User: The target is TsaB from Paracoccaceae, the type 1 dimerization subunit of the tRNA (adenosine(37)-N6)-threonylcarbamoyltransferase complex.

Target sequence: MLPKPIILAFDTAAAHCAAVVVEGDKTLSARVELMAKGQAERLFPLIEEVLTETNMTWDKLSAIAVGTGPGNFTGIRISVSAARGLSLSLNTPAIGVSRPDAMAFGTKGRCTTIIDARQNRIYVQDFIDGNAISKVRVVSISEFESSHKVYCDNEVAFPAKRITTQTSLENAAQIAGERFMTKQPKPAPLYVRAPDATPPSDPSSPLLL

Starting minibinder: MKTKEELAEEYLEWAKKHPNDPKKYLKFMEFIVDFFEVLDDDDEILEKDLDEVDEIFNIAFDLPQ

Structure prediction before any mutation:
Amino acid sequence: MLPKPIILAFDTAAAHCAAVVVEGDKTLSARVELMAKGQAERLFPLIEEVLTETNMTWDKLSAIAVGTGPGNFTGIRISVSAARGLSLSLNTPAIGVSRPDAMAFGTKGRCTTIIDARQNRIYVQDFIDGNAISKVRVVSISEFESSHKVYCDNEVAFPAKRITTQTSLENAAQIAGERFMTKQPKPAPLYVRAPDATPPSDPSSPLLL
Amino acid sequence: MKTKEELAEEYLEWAKKHPNDPKKYLKFMEFIVDFFEVLDDDDEILEKDLDEVDEIFNIAFDLPQ
């Protein structure tokens, strides 16, 4: 008999501080707190509250899932660094999950995820059966069209099905549950890079890959 | 404004003096915010900067109790 994995997932990549605890495919506790700032001070207390509500302790965690963006850079840095630190102190795997991957998880057929990138721009990624078939790219929302299903975050002004923060984190936990027993890269922020990325910080030097 | 090296030294000195303080994680999160604000931005955080933060955390939490 195999024990069901217990996964903590959290994210601060948007104007929120959010955490869920799942056991197998069941969500035991979830919190999404909206806030413009203060995520660094709120994150660990929030996680402790979520664990206490479920009578879970840190040593029961099989893995940690953390959102890697794209989104608010400061918020991504907060949550990614927290997940890496927890992994070190608990000797527990930490799994980075992008917002597009979390939004597309469990979908069937072709779909496209879009996320607000500010200034009438969106982060776009294409999927088939929940698996990415393109890199994340930035486009103008006014130029965006799709003949396939579109899923969006709650910040995009676009008429498509919205994926909530709680659902995204539940999905990130499921992804981590599929991966944590294999070797995985440390969580790191998702950057959108050339040819569809921000130009390099030294504009006199071409981007070399 | 302090450098990322000065911020790390201050955090490690605090952690050395307070090995069992229940606020050690909160203080680490405050350090992380300050550390990345010195680097300032954008999509320029390199894997080496994340590795530096990991090393600082490992030192802080492996100190003698």
């Amino acid at each position: 008999m195999l024990p069901k994995p217990i996964i903590l997932a959290f994210d601060t990549a948007a104007a929120h501080c959010a955490a869920v605890v799942v056991e197998g495919d069941k969500t035991l506790s979830a919190r999404v707190e909206l806030m413009a700032k203060g995520q660094a001070e709120r994150l660990f207390p929030l996680i402790e509250e979520v664990l206490t509500e479920t009578n879970m302790t840190w040593d029961k965690l099989s893995a940690i899932a953390v959102g890697t963006g794209p989104g608010n850079f400061t918020g991504i840095r907060i949550s990614v660094s927290a997940a890496r630190g927890l992994s070190l102190s608990l000797n527990t795997p930490a799994i980075g999950v992008s917002r597009p991957d979390a939004m597309a998880f469990g979908t069937k057929g072709r779909c496209t995820t879009i996320i607000d990138a500010r200034q009438n721009r969106i982060y776009v990624q294409d999927f088939i059966d929940g698996n990415a078939i393109s890199k994340v790219r930035v486009v103008s929302i006014s130029e965006f069209e799709s003949s396939h299903k579109v899923y969006c975050d709650n910040e995009v002004a676009f008429p498509a099905k919205r994926i909530t923060t709680q659902t995204s984190l539940e999905n990130a936990a499921q992804i981590a549950g599929e991966r944590f027993m294999t070797k995985q890269p440390k969580p790191a922020p998702l950057y959108v890079r050339a040819p569809d990325a921000t130009p390099p910080s030294d504009p006199s030097s071409p981007l070399l890959l | 404004m302090k450098t990322k090296e000065e911020l790390a030294e201050e955090y490690l000195e605090w952690a050395k003096k307070h090995p069992n303080d229940p606020k050690k994680y909160l203080k680490f999160m405050e350090f992380i915010v300050d550390f990345f604000e010195v680097l300032d931005d954008d999509d320029e955080i390199l894997e080496k900067d994340l590795d530096e933060v990991d090393e600082i955390f490992n030192i802080a939490f492996d100190l003698p109790q």

All structures and binding outcomes here are computational estimates, not measurements.

I can only afford variants that improve binding. Does F36M+D40L qualify?

Expert: It doesn't; predicted binding goes down. The binder's F36 rests against target R77, which its loop residue D40 just grazes. Removing an aromatic ring and a negative charge may make a poorer partner for arginine, but the variant cannot be placed reliably on the target.

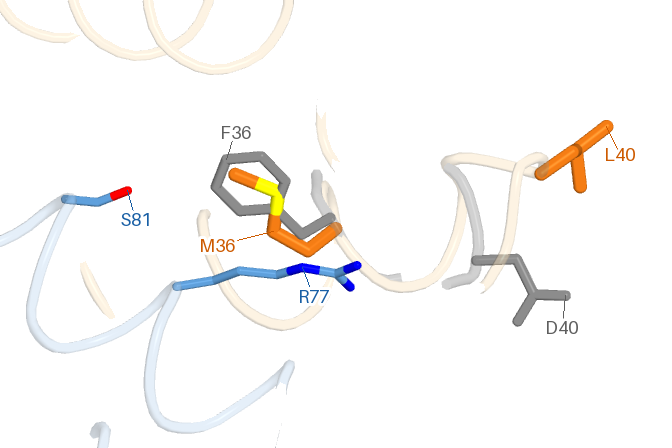
F36M+D40L near target R77 and S81, with old side chains gray, new ones orange and target residues blue. These views use one predicted model apiece and draw its polar contacts as dashes; the text goes by what most predictions agree on, which may be fewer bonds.

User: Does I32N+D42I bind better or worse than the parent, the best design so far?

Expert: Far worse, by prediction. Binder I32 lies against target S81, and binder D42 skims target F73. No dependable pose emerges. A polar group on the helix's hydrophobic face could be costly, as could an exposed isoleucine in the loop.

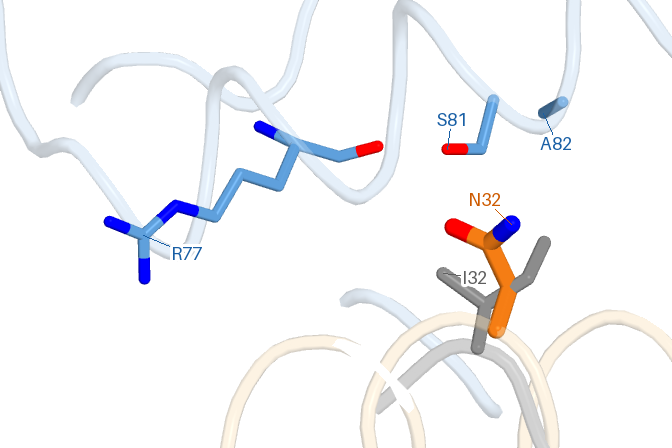
I32N laid onto the parent's pose, with target R77, S81 and A82.

User: What does F36M+E47Q do to affinity?

Expert: It sharply reduces predicted affinity. The ring against target R77 goes again, along with the charge that lets binder E47 form a salt bridge with target R84. Both losses may matter, though the new contacts are uncertain.

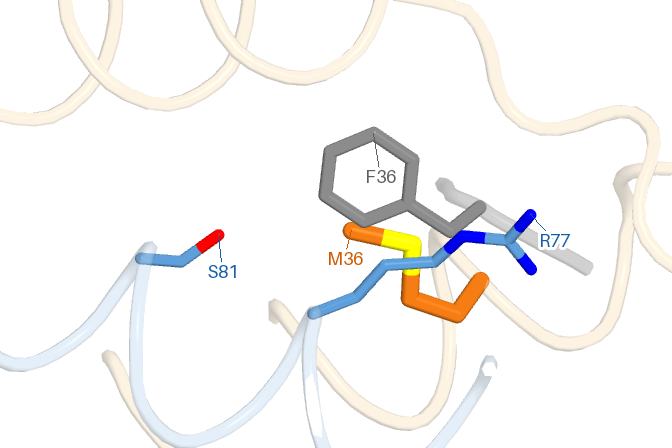
F36M beside target R77 and S81.

User: Is F36T alone predicted to bind more strongly?

Expert: No, it is predicted to bind far more weakly, with no clear pose. This step isolates binder position 36. Threonine is short and poorly suited to helices, and probably cannot replace a broad ring against target R77.

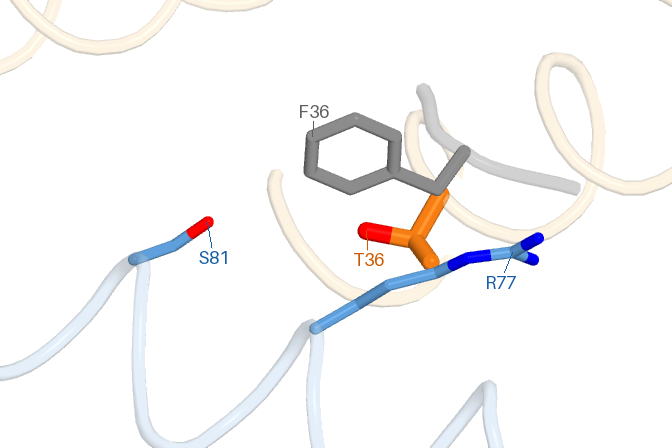
F36T laid onto the parent's pose, with target R77 and S81.

User: Explain briefly how Y25F+D54N changes binding.

Expert: It badly erodes modelled binding. Binder Y25 contacts target F44 and hydrogen-bonds to S89, while binder D54 forms salt bridges with target R84 and K186. The swaps roughly keep shape but remove a hydroxyl and a charge. The pose is unresolved, and neither swap can be singled out.

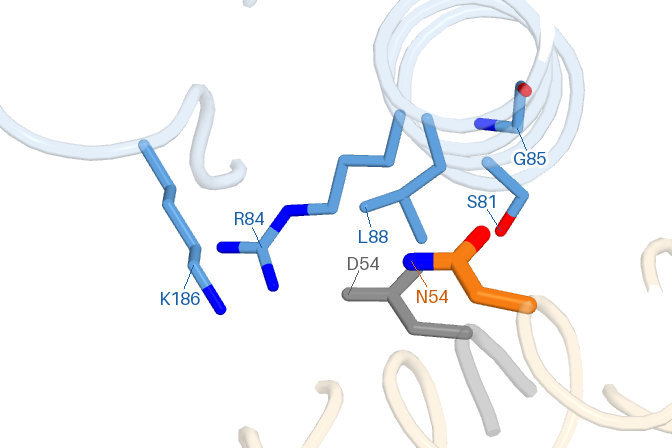
D54N among target S81, R84, G85, L88 and K186.

User: Does L39I+D40P raise, lower or preserve binding?

Expert: It raises predicted binding, and this variant becomes the parent. In the binder's loop, position 39 still has no steady target contact, and 40 still only grazes target R77. Binder L50, however, gains contacts with target V80 and P189. Proline may stiffen the loop and help seat the third helix.

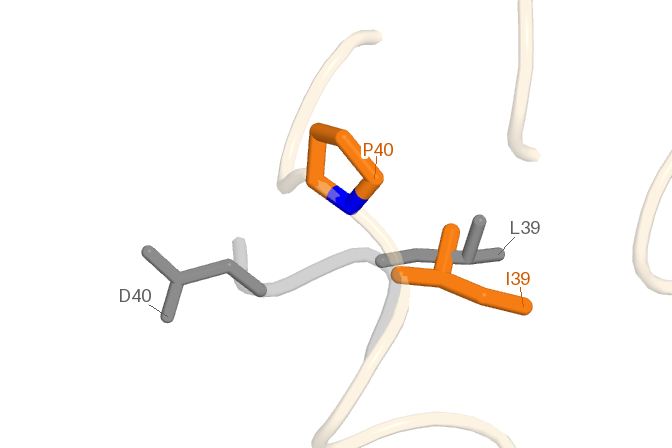
L39I+D40P, with no target residue near enough to draw.

User: Does M29W+F36Y+E47Y+L63W earn a place in my budget?

Expert: It doesn't; expected binding falls despite new hydrogen bonds. These join binder W29 to the backbone of target A40, binder Y36 to target S81, and binder Y47 to the backbone of target P189 and Y191. Meanwhile, binder position 63 loses target L88, and binder L50 leaves target R84 and A188. The added bulk may disturb the existing fit.

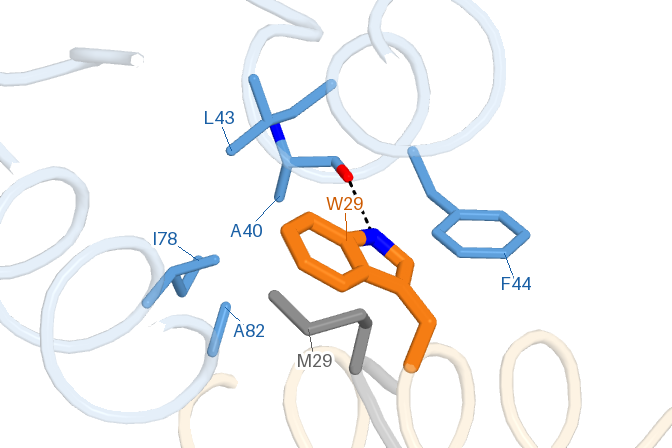
M29W among target A40, L43, F44, I78 and A82.

User: Is Y25Q+F28H+F36A+L50G better or worse than the parent?

Expert: Far worse in the predictions, with no trustworthy pose. The binder gives up the rings contacting target F44 and R77, plus the leucine against V80, R84, A188 and P189. Its F28 only brushes target S81. Lost hydrophobic surface is a likely cause, and glycine may also loosen the third helix.

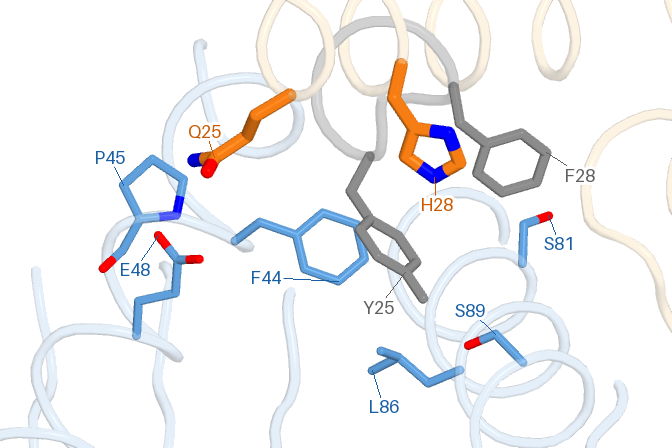
Y25Q+F28H laid onto the parent's pose, with target F44, S81, L86 and S89.

User: What happens to affinity with D54E?

Expert: Computed affinity drops steeply. Glutamate keeps the salt bridges to target R84 and K186, but the binder shifts. Its Y25 loses the hydrogen bond to target S89, while its F57 picks up target F44 and L86. One extra methylene may displace the binder, suggesting that length matters even with the charge kept.

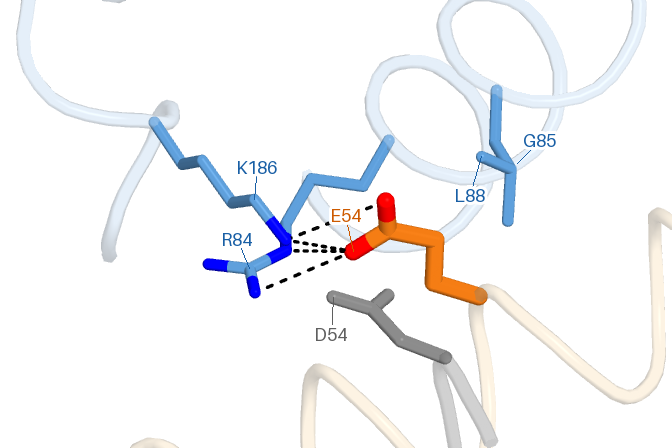
D54E beside target R84, G85, L88 and K186.

User: Is the L26S variant predicted to bind more strongly?

Expert: No, its predicted binding is comparable, so the parent stays. Binder L26 leans on target E41, whereas serine hardly reaches it. Binder E30 now meets E41, despite their like charges, and binder V33 gains target T74. The leucine's contact seems dispensable.

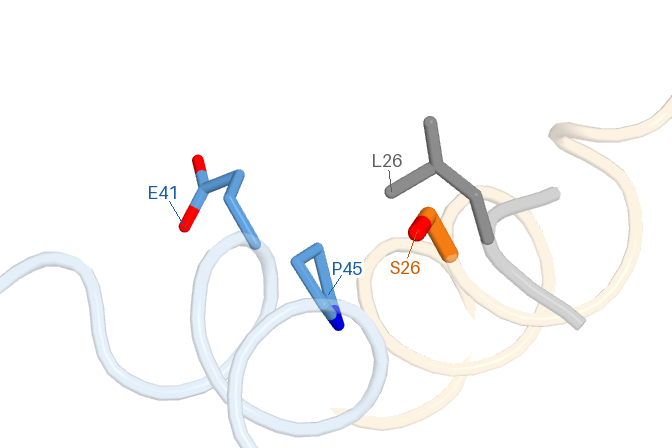
L26S near target E41 and P45.

User: How does F57K+N58E change binding?

Expert: It severely erodes predicted binding, leaving the pose undetermined. Binder F57 covers target G85, L88 and S89, while binder N58 only skims that leucine. Glycine's lack of a side chain leaves room for a ring, and a charged lysine probably suits this uncharged patch poorly, though N58E may contribute.

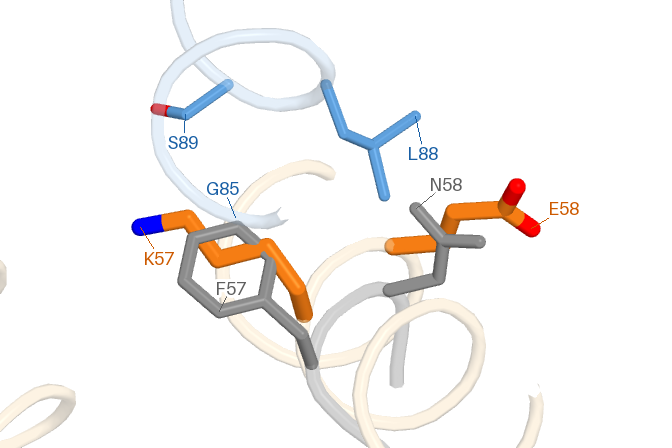
F57K+N58E by target G85, L88 and S89.

User: Indicate whether F36V+D41K raises, lowers or preserves binding.

Expert: It greatly lowers modelled binding. Binder V36 still touches target R77 and adds a backbone hydrogen bond. Binder D41's salt bridge to that arginine disappears, and the lysine scarcely reaches target F73. Charge reversal and the missing ring are both plausible causes.

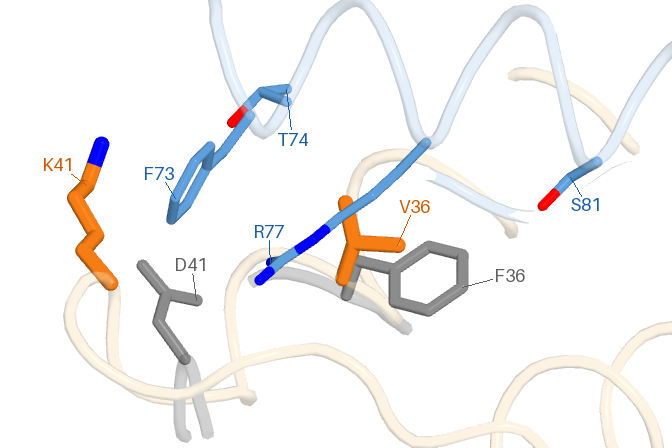
F36V+D41K with target F73, T74, R77 and S81.

User: Does I32T+E47S qualify as an improvement worth paying for?

Expert: It doesn't; predicted binding falls a long way. Binder position 32 largely loses its contact with target S81, while position 47 trades a glancing contact with target A188 for one with Y191. As with I32N, a polar residue at 32 may weaken packing, but neither swap appears alone.

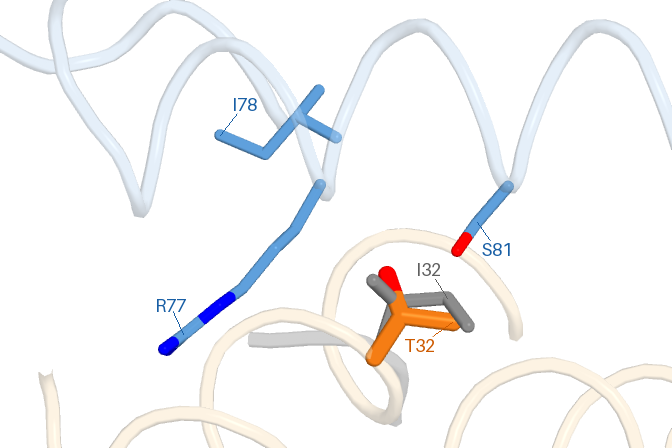
I32T near target R77, I78 and S81.

User: Does Y25L+I32V+P40W+F57L leave binding better or worse?

Expert: Much worse, as computed, and the new contacts cannot be assigned. The binder's side chains facing target F44, S81 and L88 all shrink, and its loop loses the proline. Thinner packing and a looser loop could each contribute.

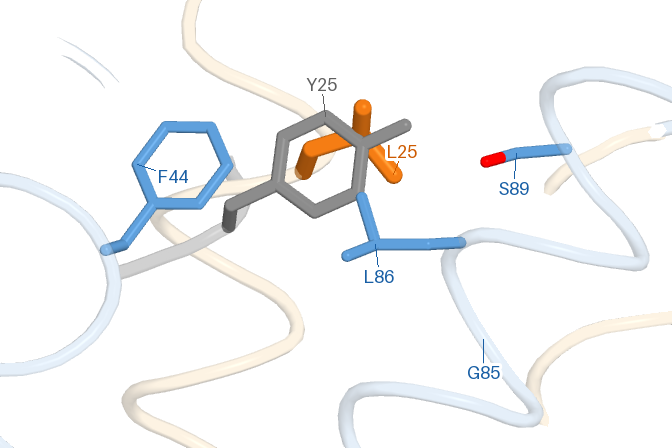
Y25L with target F44, G85, L86 and S89.

User: What does K23N do to affinity?

Expert: It raises predicted affinity and joins L39I+D40P in the parent. Neither residue at this binder loop position steadily touches the target, and binder L50 actually loses target V80. The contacts don't explain the gain.

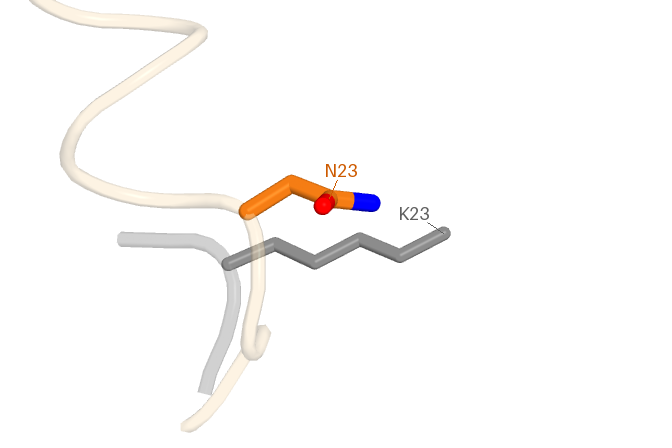
K23N, with no target residue close enough to show.

User: Is E6Q+Y25L+I45V+N58K predicted to bind more strongly?

Expert: Yes, it is predicted to bind more strongly, and all four swaps carry forward. Unlike I45 in the parent, binder V45 sits against target R77 and makes a backbone hydrogen bond to Y191, which binder E44 now touches too. Binder L25 keeps target F44 but loses the hydrogen bond to S89. Binder position 58 still contacts target L88, and position 6 stays off the interface. A better-seated loop may explain the gain, but no swap is isolated.

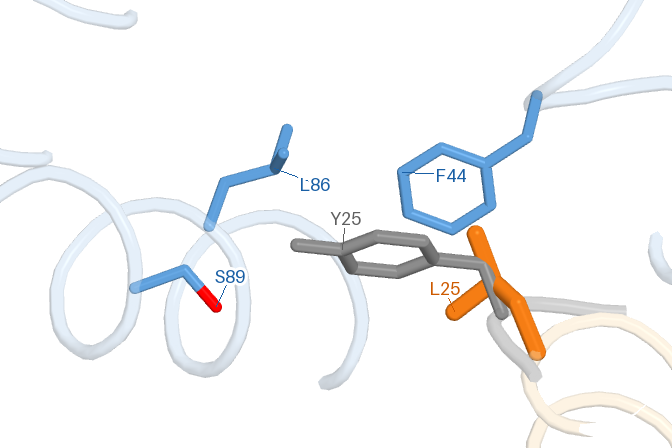
Y25L beside target F44, L86 and S89.

User: Which design is best overall?

Expert: The one carrying E6Q+K23N+Y25L+L39I+D40P+I45V+N58K, which is predicted to bind far better than the start.

Final sequence: MKTKEQLAEEYLEWAKKHPNDPNKLLKFMEFIVDFFEVIPDDDEVLEKDLDEVDEIFKIAFDLPQ

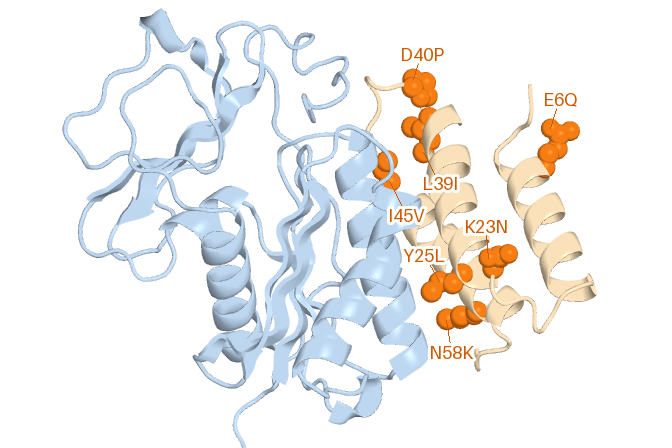
The final complex, with the target pale blue, the binder pale orange and side chains that differ from the start as orange spheres.

User: What does this target want from a binder?

Expert: The predictions favor a hydrophobic helical face flanked by acids. Single swaps give the clearest support to binder F36, a ring against target R77, and binder D54, a short acid beside target R84. Binder E47 and D51 also pair with that arginine, and D51 reaches target K186.

Combined swaps suggest keeping binder I32 against target S81, binder L50 against target R84 and A188, and binder F57 over target G85, L88 and S89. Binder M29 and position 25 cover target F44, and leucine can serve at 25. The favored loops carry N23, I39, P40 and V45, the last making a backbone hydrogen bond to target Y191.

Binder position 26 tolerates serine. The predictions disfavor variants that replace F36, lengthen D54, make 32 or 57 polar, remove acids paired with the target's arginines, or add several bulky rings at once.